The target is a universal stress protein from Enterococcaceae, possibly a single domain of it. The site centres on a helix with both greasy and acidic side chains, together with the loop leading into it. The binder is a nanobody, whose variable loops (CDR1, CDR2 and CDR3) sit on a conserved framework.

Target sequence: MPNKGSYKNILVAVDGSTASNIAFKEAIYIAKRNNAKLYVAQVINNKLNYLPKESIDILVEDCKNLFQELKDQAKNLDFEDVHSVIEVGSPKEVIATSIPKRENIDLIVLGATGKHFISGALMGSLTYHVAIHAECSVQIVR

Starting nanobody: QVQLVESGGGLVQAGGSLRLSCAASGSLANMLGMGWYRQAPGKQRELVAAITRSGYLSYADSVKGRFTLSRDNAKNTVYLQMNSLKPEDTAVYYCNVLINGNYWGQGTQVTVSS

Computed backbone of the complex, before any changes:
Amino acid sequence: MPNKGSYKNILVAVDGSTASNIAFKEAIYIAKRNNAKLYVAQVINNKLNYLPKESIDILVEDCKNLFQELKDQAKNLDFEDVHSVIEVGSPKEVIATSIPKRENIDLIVLGATGKHFISGALMGSLTYHVAIHAECSVQIVR
Amino acid sequence: QVQLVESGGGLVQAGGSLRLSCAASGSLANMLGMGWYRQAPGKQRELVAAITRSGYLSYADSVKGRFTLSRDNAKNTVYLQMNSLKPEDTAVYYCNVLINGNYWGQGTQVTVSS
């Protein structure tokens, strides 16, 4: 028996990178062991510049396509309690604070950033921020 | 800093073809995709075609079937093949990255004569 109790609501942040894919798979196994809900978050960072609505719509469709692939992977691992969260906003604030408060997240799972280019995501900066500022447990997957 | 270099514009008769290219260089870590916008005189800039980092393609309805967007990942370059050009395609065409910065090229003029 866990000495703290089971996790009930798990969050994983994904951006289509190899690092986030590894984190997603680990999050599935954790969710299975705990009979938890898994929330898969993709955040479109629109903080720095205004983007036309059409550009945001394209990125949202891209996120939906990625989520469908991840849902299929989870089903192949006999796990179906997987929920999509696509948000436009600050990745640091959304992942560390907004989603965890709204969905009562008790574990956040993140990939560690390598030293290589990660297209469209600042996972190292996000991972560091979440590890310091989240009010729930954080697991960093290598 | 991202730099965008557009090329391939020009004057062409209706029914003709042009191929635009846009090469991106610099700090590309936060680039989630590339696209083409166009602006005709007196009109607002509109999306023409875009490709995301994952390869999702989107086209404006007015260009579907005539324009093809492709990407060379090794060169960080997108190409817009424009076929069956019409006078209403006349505009300045701008390359843009989709997220994390307001990086636009200088634009390349496309003029389609009737």

Residues are numbered sequentially along each chain, without an antibody numbering scheme. All structures and binding outcomes here come from computation, and none has been measured.

At the start, the nanobody's CDR2 lies against the target's Ile58, Glu61 and Asp62. From the framework, Tyr37 rests on target Pro52 and hydrogen-bonds to Ser55, while Leu47 meets target Glu54 and Ile58. Each trial mutates the running best, which changes only when a variant beats it.

## Trial 1: L32I+Y56H

In CDR1, Leu32 sits against target Leu59; in CDR2, Tyr56 covers target Ile58, Glu61 and Asp62. Adding L32I+Y56H to the binder should make binding weaker. The variant has no reliable placement on the target. Earlier branching in isoleucine or the smaller, more polar histidine ring could each spoil the fit.

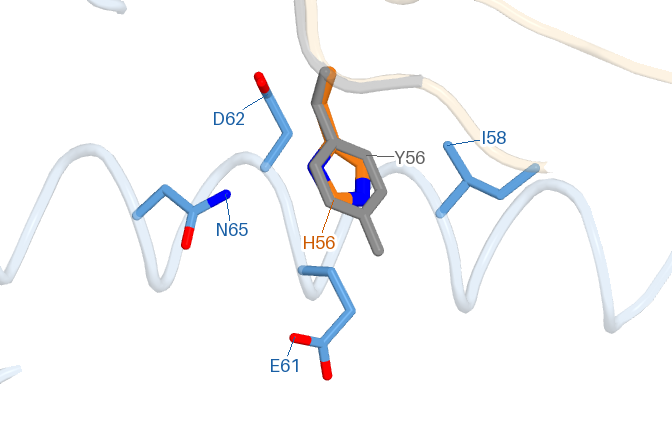
Y56H overlaid on the earlier pose by target Ile58, Glu61 and Asp62, with the old side chain gray, the new one orange and target residues blue. The close-ups each come from a single predicted structure, whose polar contacts are dashed; the description keeps to bonds found in a majority of the models.

## Trial 2: L32I+L98I

Both binder leucines lie near target Leu59: Leu32 presses on it, while Leu98 in CDR3 only grazes it, Leu51 and Ser55. Of the running best and the L32I+L98I variant, the better predicted binder is the running best. The variant's position is uncertain. Isoleucine is as greasy as leucine, so shape is the likely problem.

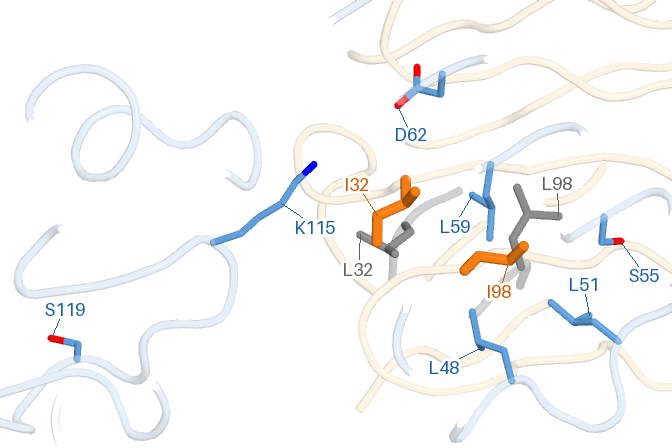
L32I+L98I near target Leu51, Ser55 and Leu59.

## Trial 3: T52Q

Thr52 in CDR2 nestles against target Asp62 and hydrogen-bonds to it. Were the binder to take on T52Q, the expected result would be a loss of binding. No dependable pose emerges. Glutamine can also donate hydrogen bonds, but is probably too long for a gap that suits threonine's hydroxyl.

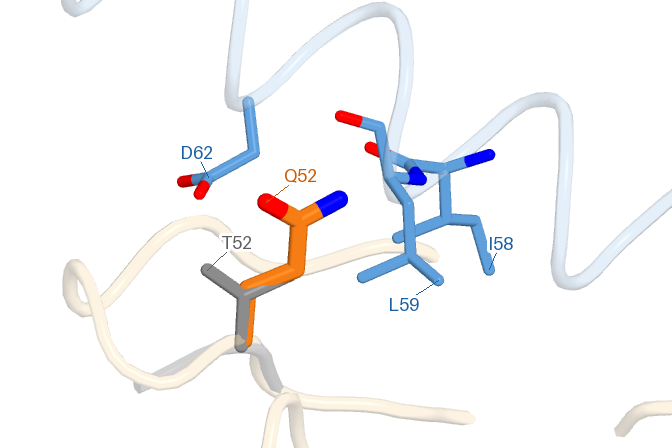
T52Q overlaid on the earlier pose by target Ile58, Leu59 and Asp62.

## Trial 4: N100K+N102D

In CDR3, Asn100 brushes target Leu48 and Asn49, and Asn102 has no regular partner. The N100K+N102D variant loses predicted affinity, and the model cannot place it with assurance. A lysine might be unwelcome near target Lys47, though either new charge could be responsible.

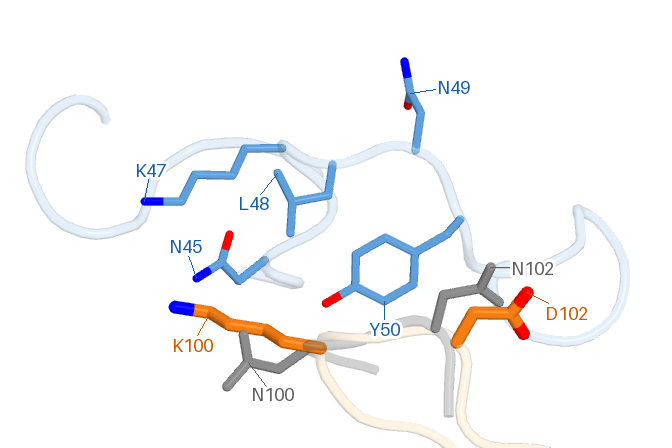
N100K+N102D beside target Lys47, Leu48, Asn49 and Tyr50.

## Trial 5: L98I

The binder's Leu98 lightly touches target Leu51, Ser55 and Leu59. Once L98I is introduced, the modelled interaction persists about unaltered, and the starting design stays the running best.

Ile98 settles against target Ser55 and the pose shifts. The binder's Asn102 gains a hydrogen bond to the backbone of target Tyr50, while its Tyr56 stops packing against target Asp62, so gains and losses may cancel. Since L98I is tolerated alone, suspicion for trial 2 falls on L32I.

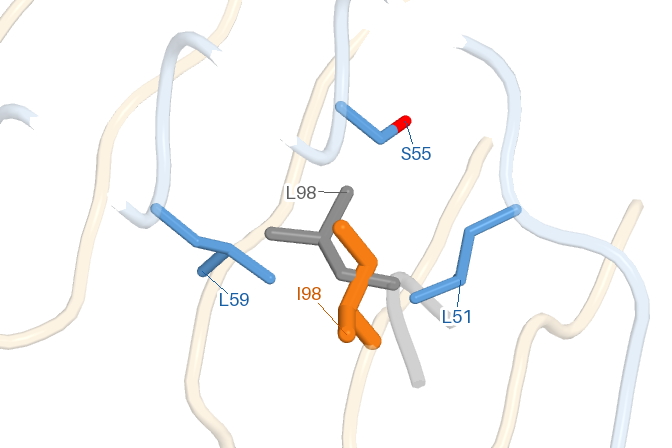
L98I near target Leu51, Ser55 and Leu59.

## Trial 6: Y56D

The binder's Tyr56 spreads its ring over target Ile58, Glu61 and Asp62. Think of Y56D as a predicted downgrade to binding. The variant finds no convincing pose. Aspartate gives up the ring and brings negative charge toward two acidic side chains, and both effects plausibly hurt.

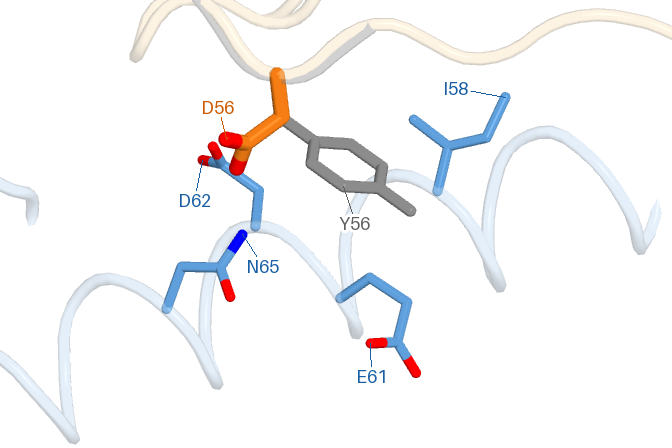
Y56D overlaid on the earlier pose by target Ile58, Glu61 and Asp62.

## Trial 7: L98N+N100D

In CDR3, Leu98 skims target Leu51, Ser55 and Leu59, and Asn100 skims target Leu48 and Asn49. Adding L98N+N100D should make binding weaker. The docking is too uncertain to read contacts from. A polar asparagine may sit poorly among leucines, but this pair cannot separate the two mutations.

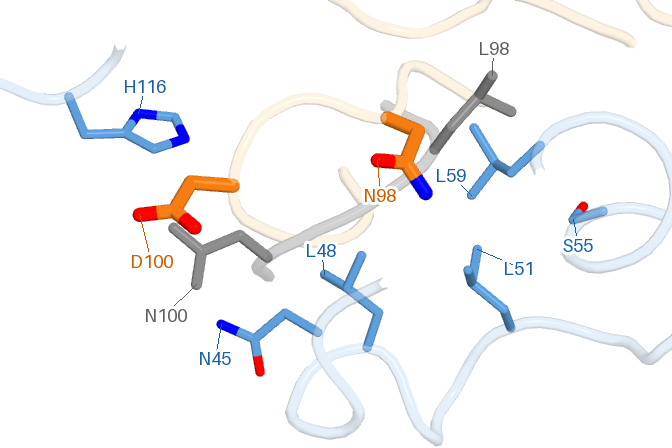
L98N+N100D near target Leu48, Leu51, Ser55 and Leu59.

## Trial 8: G101H

Gly101 in CDR3 makes no consistent contact with the target. Between the running best and the G101H variant, the prediction favors the running best. The variant lacks a trustworthy pose, and contacts do not explain why. Glycine allows backbone angles that other residues resist, which this loop may need.

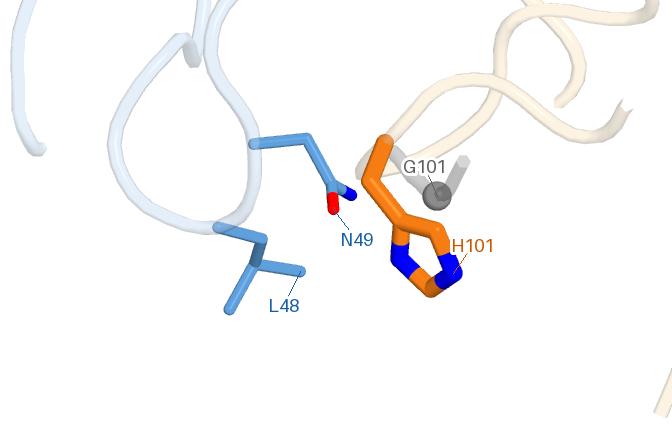
G101H overlaid on the earlier pose by target Leu48 and Asn49.

## Trial 9: Y56R

The binder's Tyr56 lies on target Ile58 and the acidic Glu61 and Asp62. Were it replaced through Y56R, the computed result would be a loss of binding. No firm placement is found. With both charges now faring poorly here, the tyrosine's broad ring seems to matter more than charge pairing.

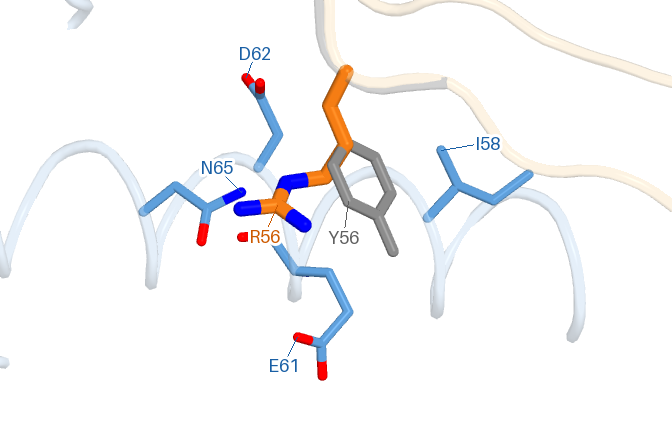
Y56R overlaid on the earlier pose by target Ile58, Glu61 and Asp62.

## Trial 10: R53Q

Arg53 in CDR2 makes only glancing contact with target Ser119. The R53Q variant gains predicted affinity and becomes the running best.

Gln53 has no lasting target contact, but the pose shifts and the binder's Leu98 now packs against target Ser55. The benefit appears indirect: removing a long, charged side chain at the margin may let the nanobody seat itself better.

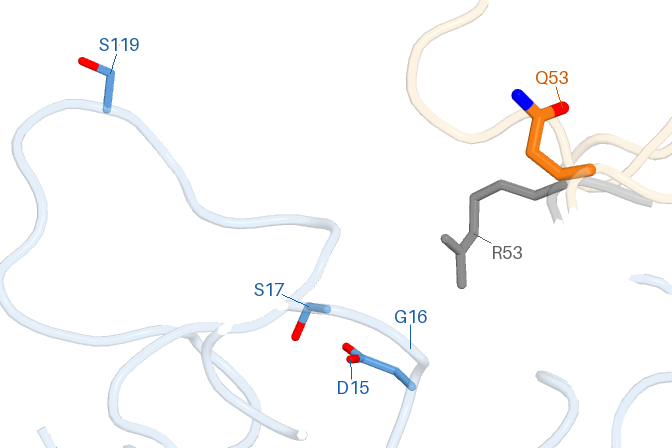
R53Q near target Asp15, Gly16, Ser17 and Ser119.

## Trial 11: Y56S+I99V

The binder's Tyr56 now reaches target Asn65 as well as Ile58, Glu61 and Asp62, while Ile99 in CDR3 just brushes target Leu48. Once Y56S+I99V is introduced, the modelled interaction weakens sharply, leaving no credible pose. Serine's inability to cover the helix would fit the earlier results, though I99V may also contribute.

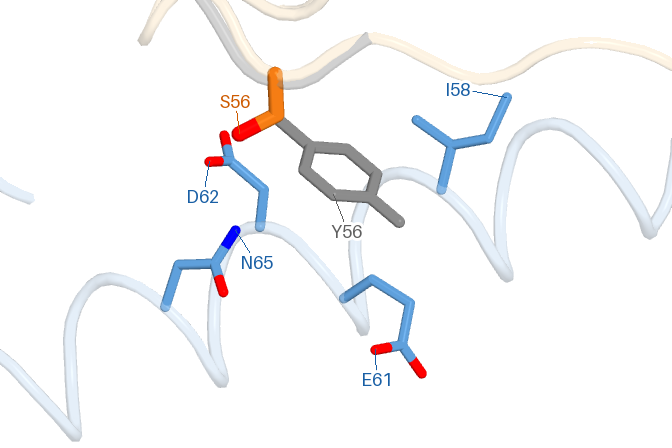
Y56S overlaid on the earlier pose by target Ile58, Glu61, Asp62 and Asn65.

## Trial 12: N30D

In the running best, Asn30 of CDR1 leans on target His116 and hydrogen-bonds to it. Think of N30D as a predicted upgrade to binding; it is carried forward with R53Q.

Asp30 holds no steady contact, so the contacts do not account for the gain. A negative charge might suit the neighbourhood of target Lys115 and His116, but that is conjecture.

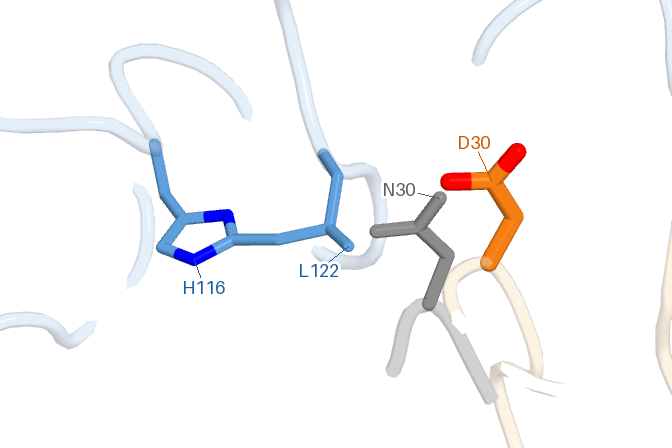
N30D near target His116 and Leu122.

## Trial 13: A29Y

Ala29 in CDR1 has no persistent target contact. Adding A29Y should make binding much weaker. Tyr29 finds no partner either, and the nanobody adopts a different pose. The bulky ring may be incompatible with the previous seating or with the shape of CDR1.

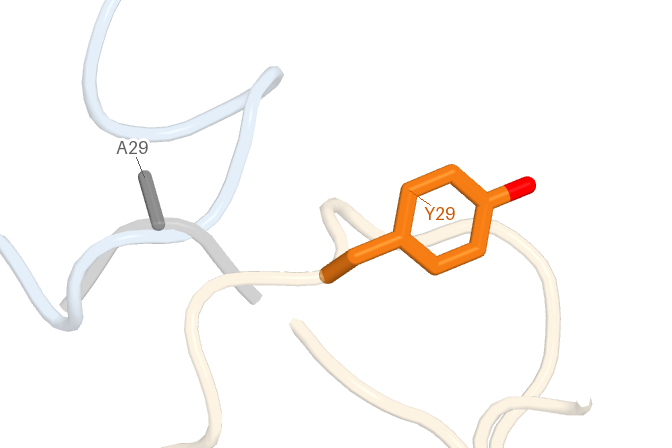
A29Y with the old binder laid onto the new pose, and no target residue close enough to draw.

## Trial 14: N100R

The binder's Asn100 now rests against target Lys47. Of the running best and the N100R variant, the better predicted binder is the running best, by a wide margin.

Arg100 merely grazes target Tyr50, and the framework's Tyr37 and Trp104 both lose their hold on target Pro52. A long, positive side chain seems ill suited to this lysine-bearing loop, in keeping with trial 4.

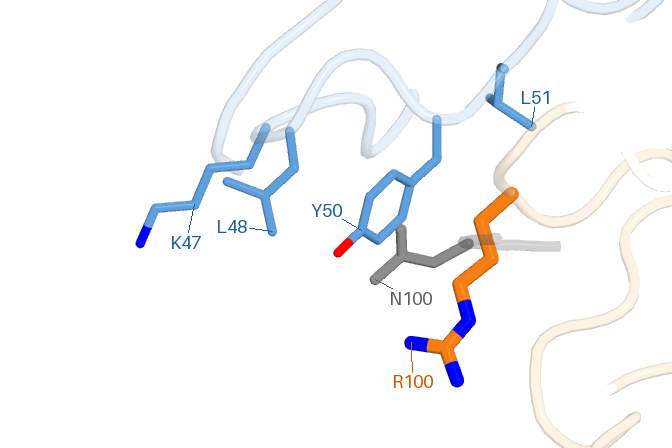
N100R beside target Lys47, Leu48, Tyr50 and Leu51.

## Trial 15: N100D+N102P

In CDR3, Asn100 lies against target Lys47 and Asn102 faintly touches target Tyr50. Were the binder to take on N100D+N102P, the predicted result would be an improvement in binding. Both mutations join the running best.

Asp100 tucks against target Asn45, Asn46 and Leu48 and hydrogen-bonds to the backbone of Lys47, Leu48, Asn49 and Tyr50. Pro102 packs against that same Tyr50. A carboxylate is well suited to gathering a loop's backbone NH groups, and proline may stiffen CDR3. Neither mutation earns the credit alone: N100D also appeared in the weaker variant of trial 7, so its context probably matters.

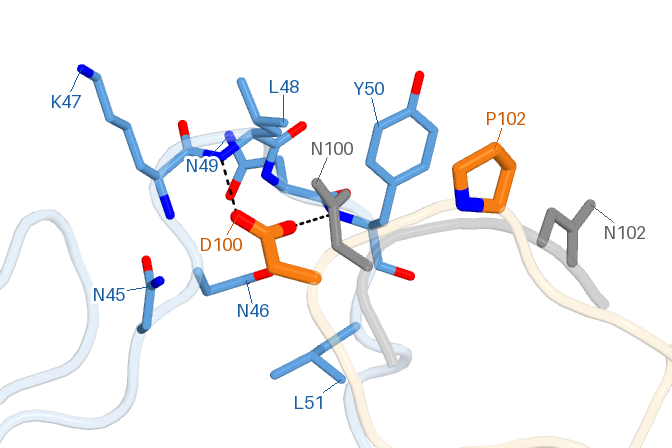
N100D+N102P beside the target stretch from Asn45 to Leu51.

## Trial 16: Y56F

The binder's Tyr56 covers target Ile58, Glu61 and Asp62. The Y56F variant roughly keeps its predicted affinity, so the running best retains tyrosine. Phe56 covers the same residues, suggesting that the ring does the work and the hydroxyl is dispensable.

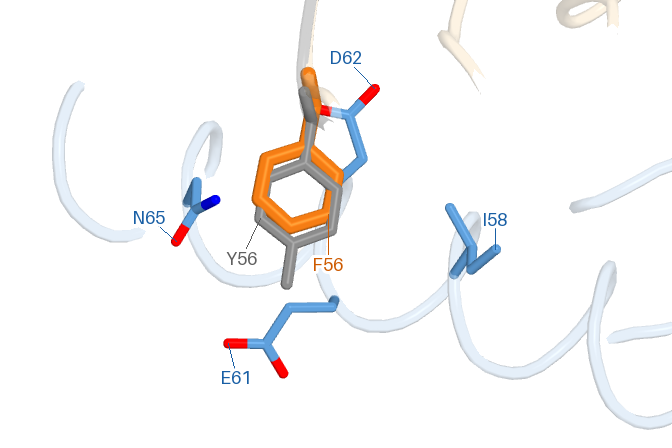
Y56F against target Ile58, Glu61, Asp62 and Asn65.

## Trial 17: L98V+I99V

In CDR3, Leu98 now packs against target Ser55 and Leu59, and Ile99 skims target Leu51. Once L98V+I99V is introduced, the computed interaction weakens greatly, and no reliable pose remains. Shortening both side chains may leave a gap in the greasy contact. I99V also featured in trial 11's steep loss, but is never tested alone.

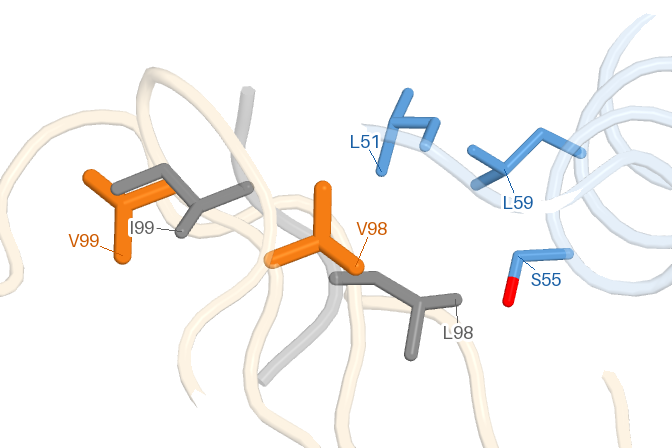
L98V+I99V overlaid on the earlier pose by target Leu51, Ser55 and Leu59.

## What this target wants

The best design overall comes from trial 15 and carries N30D+R53Q+N100D+N102P. It is predicted to bind far better than the start, with a confidently modelled interface.

Final nanobody: QVQLVESGGGLVQAGGSLRLSCAASGSLADMLGMGWYRQAPGKQRELVAAITQSGYLSYADSVKGRFTLSRDNAKNTVYLQMNSLKPEDTAVYYCNVLIDGPYWGQGTQVTVSS

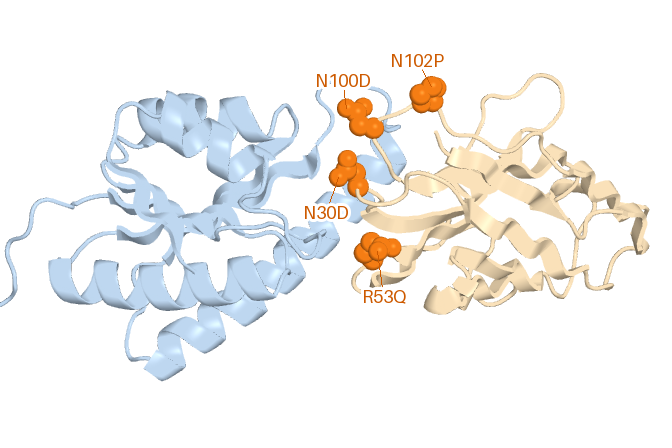
The final complex, with the target pale blue, the binder pale orange and side chains that differ from the start as orange spheres.

Along the target helix, the predictions favor a large aromatic ring, tyrosine or phenylalanine, at binder position 56, and short hydroxyl side chains at 52 and 54 to hydrogen-bond with target Asp62. Target Leu59 is met by the binder's Leu32 and Leu98, with isoleucine tolerated at 98 in the starting design. The framework contributes too, although it is never mutated: Tyr37 and Trp104 hold target Pro52, Tyr37 bonds to target Ser55, and Leu47 and Ser58 meet target Ile58.

At the target loop, the predictions favor Asp100 paired with Pro102, which engage its backbone and Tyr50. At the margins they prefer Gln53 and Asp30, and a small Ala29, whose backbone finally hydrogen-bonds to target His116.

The predictions argue against charge at binder position 56, a long side chain at 52, a positive one at 100, and added bulk at 29 or 101. On evidence from paired mutations only, they also caution against isoleucine at 32 and against shortening 98 or 99.